Interviewer: What chemical problem does this site pose for a binder?

Designer: The target is a MobA-like NTP transferase domain-containing protein from Gammaproteobacteria, and the site is mostly one face of a helix near its C terminus. Leucines and alanines lie there among lysines, glutamines and threonines, so a binder has to cover a greasy strip while accommodating its polar borders. All the structures and binding outcomes here are computational estimates, and none has been measured.

Interviewer: The target sequence is: MTHSRNLLQNQLNYIAILAGGRSRRMGTDKARLLFRQKILLRRLVEDARQQGLKPLLCADDMVYPEVEPQVITSPDLFTGKLGPLSAIQPALESCYRRGEKWLWVYACDSLLCPSQLYPYLQSALEKVERESPQNTLMILPKGKRLLPLMGLYRSDLYADLKTYLLQGHRRVMAFCHNYPVREVKFPESLHQCCNFNTPLQFALGKAQYTKYLQQST

The starting design, a 71-residue minibinder, is: MRFSDLSPRNQEIFRHFYAQFVMDDASIPPGSFPEAELDRFLSRLSPEEQRQLYDRLARRGRGSYPLKGLN

A model of the two together, with the target as the first chain:
């Protein structure tokens, strides 16, 4: 264990998976939606673990026995579903105290698994750490728009984020706008597989994902 | 949009899409869905979603979606 950790030394060891039902347009908990007879949350957790990542489950007051033995539960700063930043802050603080410089934040409303984005984010992380280690505080994928809930956050943002939330602010992009961000491109064929909010978007995303897999063989 | 407003070919394509990607089960016979169920799904689409769906249905086999059993 310790020897394997040293051999695989990398700058990205934890992934905070954001779960919790808030999809009024879907009418159900997105984390429990099925794709190929497995719930989305389980797909993400198992994939992340296969990549050697340690999942932090950010579920607010929701319980997911389906993944419980595979994750570390991370509490929200405020209970009552007060937005994704309330889930991210304690996960960042935990990573900071563990000596982890970066945290991967990953919303459960994606059909992409961590392994499909990992190469692009890891490549960008390596460039940032080589070129501008103190000036870049977030590394975020960009499809049609920036994807702040699928990217890397410096753990030392935890204090600023806590202050932001204690002042009553909740908006993710407003927070991100205050900091240097490295944007990361990833294949256009996968852009429709991210961030769905409706049953049609989910169905179209599943179809695009299946097409991508067939073309990758 | 209503299911009956789709062309006969687009109705067939939509039934396969519905089975495989809405119900996530390609083993369901596409003809087994009551028209009312399909109408309920279509009735909830925003205008932008209707355009997206229609554009995808109009694309015939070419790189659109991998629909099994369509012919």
């Amino acid at each position: 264990m310790t020897h394997s950790r040293n051999l695989l030394q990398n700058q990205l060891n934890y992934i905070a998976i954001l779960a919790g039902g808030r999809s009024r347009r879907m009418g159900t908990d997105k984390a429990r939606l099925l794709f190929r007879q497995k719930i989305l949350l389980r797909r993400l957790v198992e994939d992340a673990r296969q990549q050697g990542l340690k999942p932090l489950l950010c579920a607010d007051d929701m319980v997911y026995p389906e993944v419980e033995p595979q994750v570390i539960t991370s509490p929200d700063l405020f209970t009552g579903k007060l937005g994704p930043l309330s889930a991210i802050q304690p996960a960042l603080e935990s990573c900071y105290r563990r000596g982890e410089k970066w945290l991967w934040v990953y919303a459960c409303d994606s059909l992409l698994c961590p392994s499909q984005l990992y190469p692009y984010l890891q490549s960008a992380l390596e460039k940032v750490e080589r070129e501008s280690p103190q000036n870049t505080l977030m590394i975020l994928p960009k499809g049609k728009r920036l994807l702040p809930l699928m990217g890397l956050y410096r753990s030392d943002l935890y204090a600023d984020l806590k202050t932001y939330l204690l002042q009553g602010h909740r908006r993710v992009m407003a927070f991100c706008h205050n900091y240097p961000v490295r944007e990361v491109k990833f294949p256009e064929s996968l852009h429709q597989c991210c961030n769905f909010n409706t049953p049609l978007q989910f169905a179209l995303g599943k179809a695009q994902y299946t097409k991508y897999l067939q073309q990758s063989t | 949009m209503r299911f009956s407003d789709l062309s006969p070919r687009n109705q067939e394509i939509f039934r396969h899409f519905y089975a495989q990607f809405v119900m996530d089960d390609a083993s369901i016979p596409p003809g087994s869905f009551p028209e009312a169920e399909l109408d309920r799904f279509l009735s909830r689409l925003s205008p932008e979603e209707q355009r997206q769906l229609y554009d995808r249905l109009a694309r015939r086999g070419r790189g659109s979606y991998p629909l099994k059993g369509l012919n």

How do the two meet?

Designer: The binder's Phe17 and Phe21, on its first helix, lie along the target helix between Leu200 and Thr210. Phe41 from its second helix, Leu45 from a loop, and Glu49 and Leu53 from its third helix gather around target Leu200. Binder loops reach further, with Asp24 forming a salt bridge to target Lys206 and Pro66 resting by target Lys211. Each variant is compared with the template, meaning the best design so far.

Interviewer: What happens on mutating the binder's phenylalanine 41 to isoleucine?

Designer: Predicted binding is far weaker. Phe41 rests against target Leu200, and with isoleucine no reliable bound arrangement emerges. Isoleucine is hydrophobic too, but its shorter, branched shape may not fill the space of the ring.

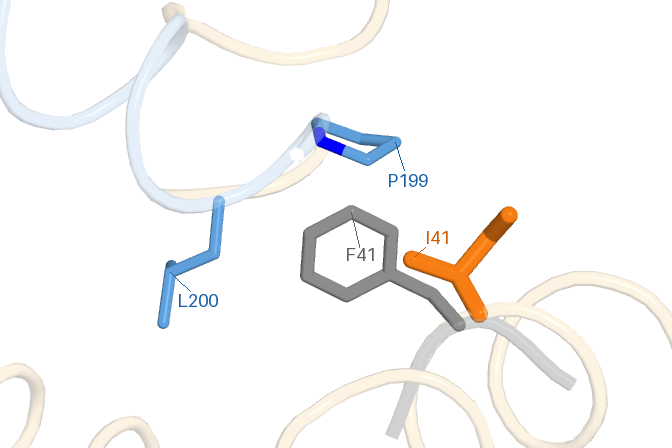
Phenylalanine 41 to isoleucine is laid onto the template's pose, with the old side chain gray, the new one orange, and target Pro199 and Leu200 blue. Dashes in these pictures mark polar contacts in a single prediction; the text counts only contacts that most of the models share.

Interviewer: And glutamate 49 to glutamine, on the binder's third helix?

Designer: Computed binding goes down sharply. Glu49 hydrogen bonds to target Thr198 and lies against both it and Leu200, whereas the variant cannot be placed with confidence. Glutamine is nearly the same size, which suggests that the charged carboxylate, a stronger hydrogen bond acceptor, matters here.

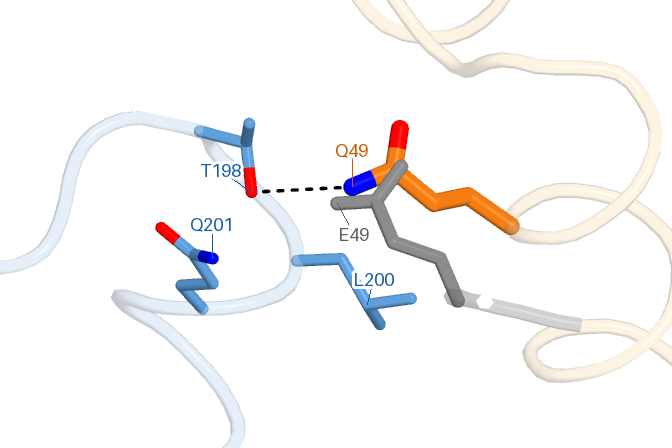
Glutamate 49 to glutamine is shown beside target Thr198, Leu200 and Gln201.

Interviewer: What about serine 64 to tyrosine, in a binder loop?

Designer: Predicted binding is essentially unchanged, and the template keeps its serine. Either side chain only grazes target Lys211, so the large ring seems to find little to grip and little to obstruct.

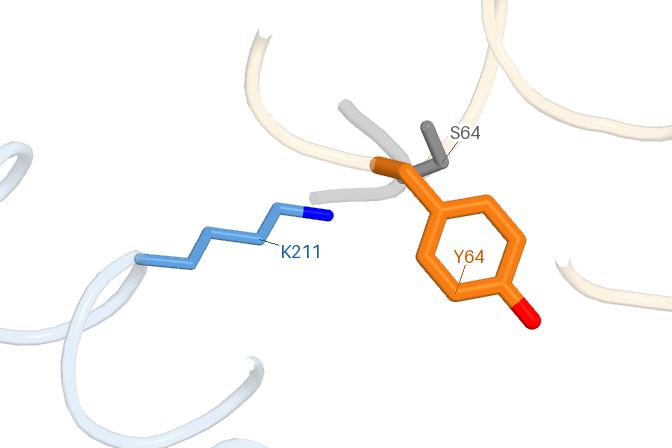
Serine 64 to tyrosine appears with target Lys211.

Interviewer: On the binder's first helix, how does phenylalanine 17 to aspartate fare?

Designer: It is predicted to impair binding severely. Phe17 covers target Leu200, Ala203 and Leu204, and the aspartate variant has no dependable position on the target. A short, charged group would probably leave that patch uncovered and be costly to strip of water.

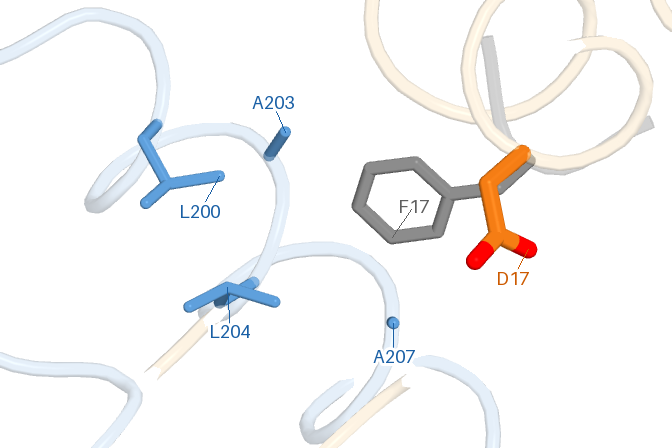
Phenylalanine 17 to aspartate is drawn with target Leu200, Ala203, Leu204 and Ala207.

Interviewer: What does the binder's glutamate 49 to glycine do?

Designer: Predicted binding is much weaker, with no trustworthy complex to inspect. Glycine has no side chain to reach target Thr198 or Leu200, and its flexibility may also loosen the binder's third helix.

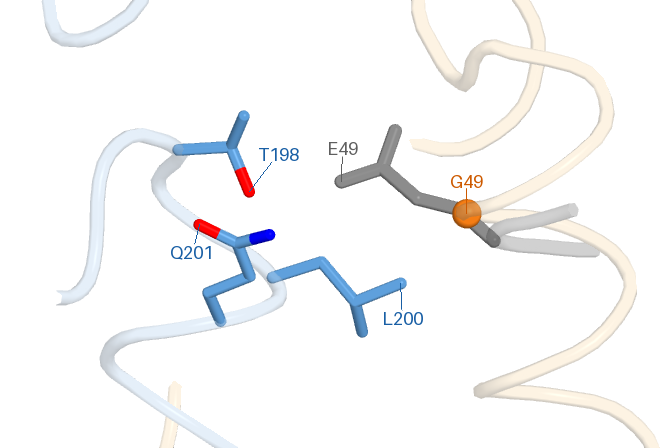
Glutamate 49 to glycine is shown with target Thr198, Leu200 and Gln201.

Interviewer: And phenylalanine 33 to isoleucine, in the loop after the binder's first helix?

Designer: Computed binding goes up greatly, and this variant becomes the template. Neither side chain makes lasting contact with the target, but the binder settles differently. Its Arg56 now leans on target Leu204 and gives up a hydrogen bond to target Gln192. Also lost are hydrogen bonds from binder Asp24 to the backbone of target Arg36, and from the backbone of binder Gly63 to target Lys211. These contacts do not explain the gain, which may come indirectly from how the binder's loop folds.

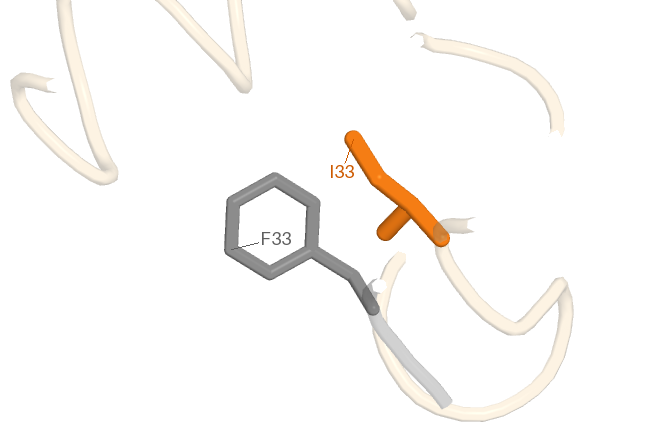
Phenylalanine 33 to isoleucine is shown with no target residue near enough to draw.

Interviewer: With Ile33 carried forward, what comes of the binder's phenylalanine 21 to serine?

Designer: Predicted binding is weaker. Phe21 spreads across target Ala203, Lys206, Ala207 and Thr210. Serine keeps the backbone hydrogen bond to Lys206, but its packing shrinks to Ala203 and the binder shifts. The lost coverage is a plausible cause.

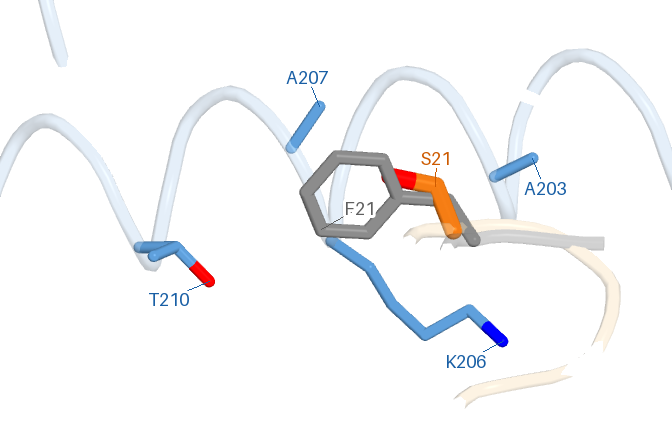
Serine replaces phenylalanine 21 beside target Ala203, Lys206, Ala207 and Thr210.

Interviewer: At the same position, what about phenylalanine 21 to aspartate?

Designer: Computed binding goes down a long way. Aspartate retains the backbone hydrogen bond and touches target Ala203 and Ala207, but no longer packs against Lys206 or Thr210. No salt bridge to that lysine appears, so the charge may be left uncompensated over a nonpolar surface.

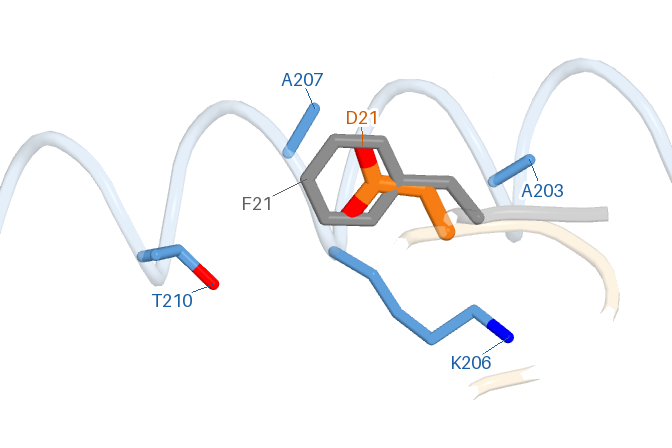
Phenylalanine 21 to aspartate is drawn among target Ala203, Lys206, Ala207 and Thr210.

Interviewer: How does phenylalanine 41 to tyrosine do, on the binder's second helix?

Designer: This mutation is predicted to impair binding greatly. Both rings lie against target Leu200, so the contacts alone give no reason. The added hydroxyl might be crowded or lack a hydrogen bond partner. Together with the isoleucine result, this suggests a position sensitive to both shape and polarity.

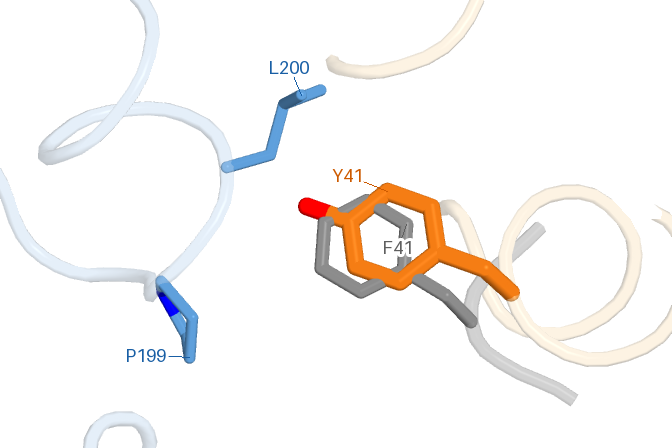
Phenylalanine 41 to tyrosine appears beside target Pro199 and Leu200.

Interviewer: And the binder's phenylalanine 21 to leucine?

Designer: Predicted binding is far weaker. Leucine still meets target Ala203, Lys206 and Ala207 and keeps the backbone hydrogen bond, but loses Thr210. The binder moves, bringing its Gln52 against target Leu204. Hydrophobicity alone appears insufficient, and a flat ring may fit best over the small alanines. The contacts do not explain why leucine costs more than serine.

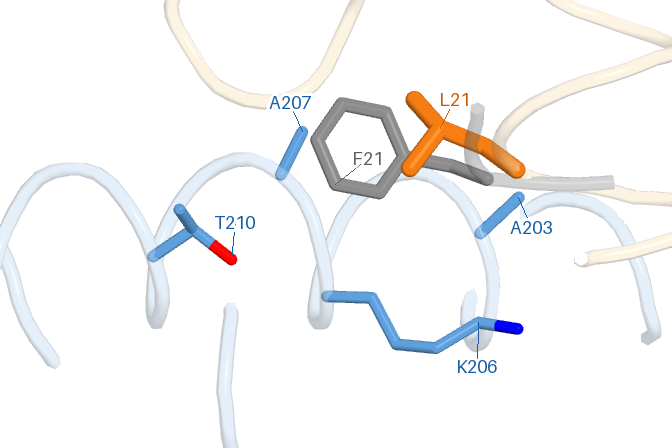
Phenylalanine 21 to leucine is shown with target Ala203, Lys206, Ala207 and Thr210.

Interviewer: What follows from phenylalanine 17 to isoleucine in the binder?

Designer: Computed binding goes down. Where the ring covers target Leu200, Ala203 and Leu204, isoleucine makes no persistent contact, probably because it is too short. Hydrogen bonds appear from binder Gln52 to target Gln201 and from binder Arg56 to target Gln208, but they apparently do not make up the loss.

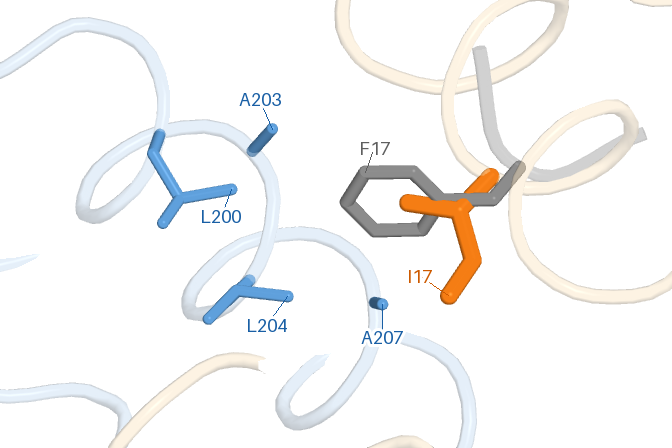
Phenylalanine 17 to isoleucine is drawn beside target Leu200, Ala203, Leu204 and Ala207.

Interviewer: What about glutamine 52 to serine, on the binder's third helix?

Designer: That is predicted to impair binding. Gln52 only brushes target Gln201 and Leu204, and serine keeps just the faint contact with Leu204. So small a difference hardly explains the result, though serine's lower preference for helices could contribute.

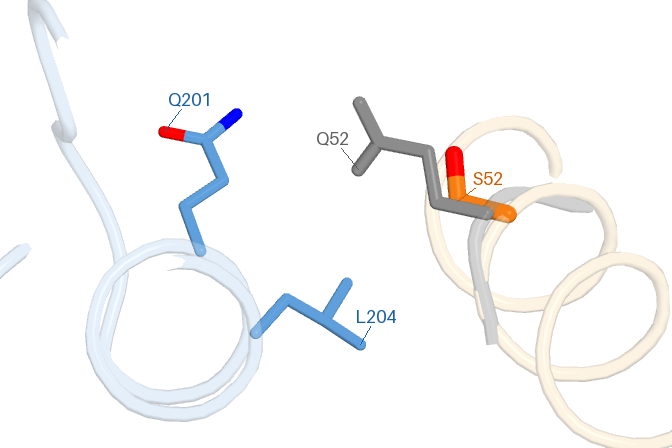
Glutamine 52 to serine appears with target Gln201 and Leu204.

Interviewer: How does the binder respond to glutamate 49 to arginine?

Designer: Its predicted binding is much weaker. Glutamate's hydrogen bond to target Thr198 and its packing by Leu200 give way to an uncertain placement. Arginine is longer, oppositely charged and a hydrogen bond donor, so it probably cannot take over an acceptor's role.

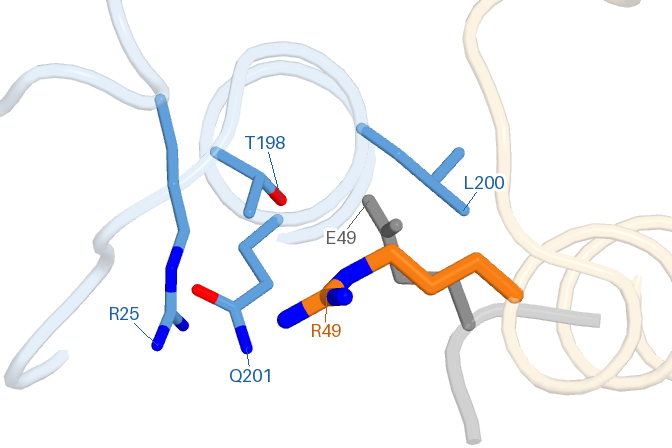
Glutamate 49 to arginine is shown with target Arg25, Thr198, Leu200 and Gln201.

Interviewer: And glutamate 49 to leucine?

Designer: Computed binding goes down steeply, and no convincing bound structure results. Leucine could in principle mimic glutamate's carbon stem against target Leu200, but its side chain cannot hydrogen bond to Thr198. That again points to the carboxylate.

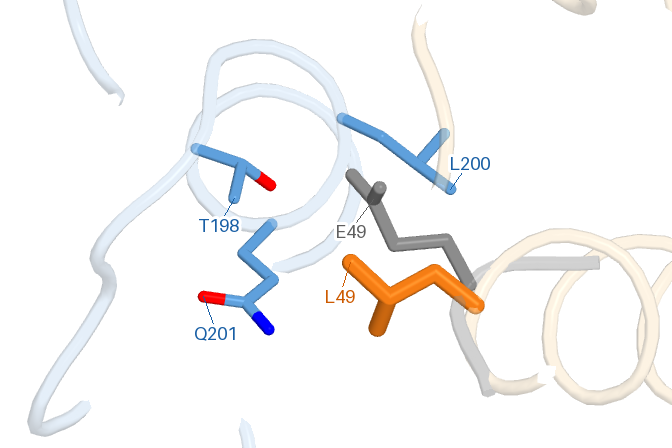
Glutamate 49 to leucine is laid onto the template's pose beside target Thr198, Leu200 and Gln201.

Interviewer: What does the binder's phenylalanine 17 to tryptophan give?

Designer: Far weaker predicted binding. The fit over target Leu200, Ala203 and Leu204 is replaced by an unreliable arrangement. The double ring may be too bulky, so with aspartate and isoleucine also faring poorly, the space seems sized for phenylalanine.

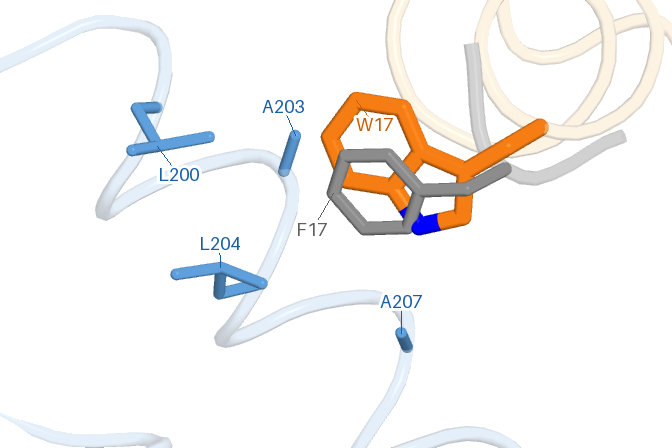
Phenylalanine 17 to tryptophan is drawn with target Leu200, Ala203, Leu204 and Ala207.

Interviewer: What about arginine 56 to phenylalanine, on the binder's third helix?

Designer: Predicted binding is stronger, and Phe56 joins Ile33 in the template. Both the old and new side chains lie against target Leu204, but a nonpolar ring probably suits the leucine better than a flexible chain with a charged tip. Binder Pro66 also gains contact with target Lys211, which may help.

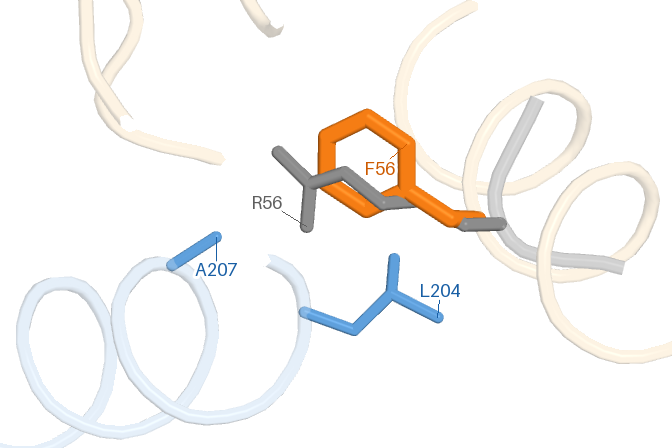
Arginine 56 to phenylalanine appears beside target Leu204 and Ala207.

Interviewer: On that template, how does glutamate 49 to phenylalanine fare?

Designer: It is predicted to impair binding heavily, so glutamate stays. The ring touches target Thr198 and Leu200 and reaches Gln201 as well, but the hydrogen bond to Thr198 is gone. Wider contact apparently cannot replace that polar interaction.

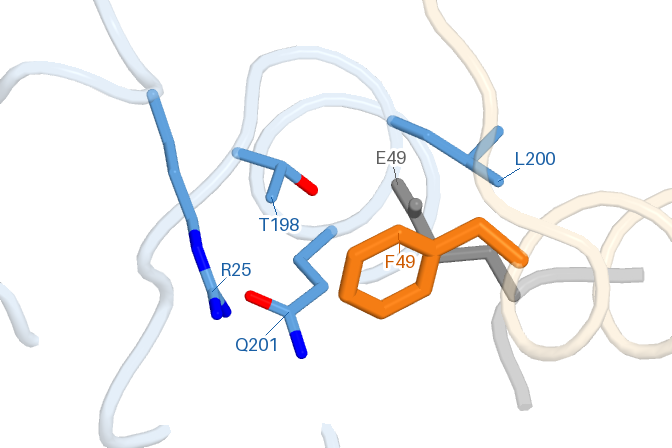
Glutamate 49 to phenylalanine is shown with target Arg25, Thr198, Leu200 and Gln201.

Interviewer: Which design comes out best overall?

Designer: The one combining phenylalanine 33 to isoleucine with arginine 56 to phenylalanine. Its predicted binding is far stronger than the starting design's, and its interface is modelled with confidence.

Its sequence is: MRFSDLSPRNQEIFRHFYAQFVMDDASIPPGSIPEAELDRFLSRLSPEEQRQLYDFLARRGRGSYPLKGLN

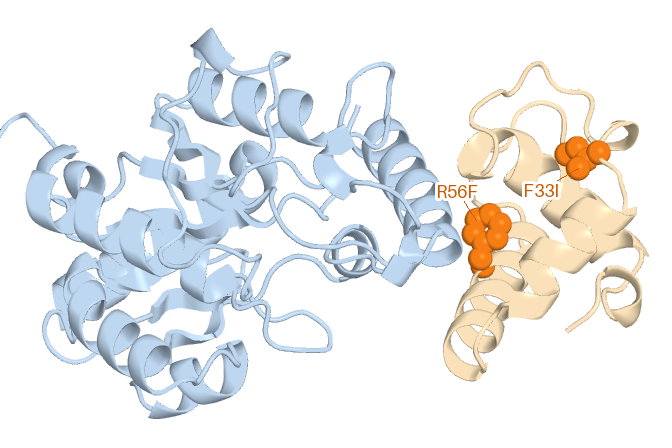
The whole final complex shows the target in pale blue and the binder in pale orange, with the mutated side chains Ile33 and Phe56 as orange spheres.

Interviewer: So what does this target want from a binder?

Designer: The predictions favor closely fitted nonpolar cover along the target helix. Binder Phe17, Phe41, Leu45 and Leu53 surround target Leu200, binder Phe21 lies over target Ala203, Lys206 and Ala207, and binder Phe56 meets target Leu204. At the polar border they favor glutamate at binder position 49, hydrogen bonded to target Thr198, over even glutamine. The best model also pairs binder Asp24 with target Lys206 and binder Ser64 with target Lys211, although no variant changes Asp24, and position 64 tolerates tyrosine in the starting design.

Away from the main contacts, the predictions prefer isoleucine to phenylalanine at binder position 33, and glutamine to serine at 52. They argue against removing the binder's carboxylate at 49, putting aspartate on the greasy strip, or trading the rings at 17, 21 and 41 for smaller side chains. Even a related aromatic, tryptophan at 17 or tyrosine at 41, is predicted to be a poor substitute for phenylalanine.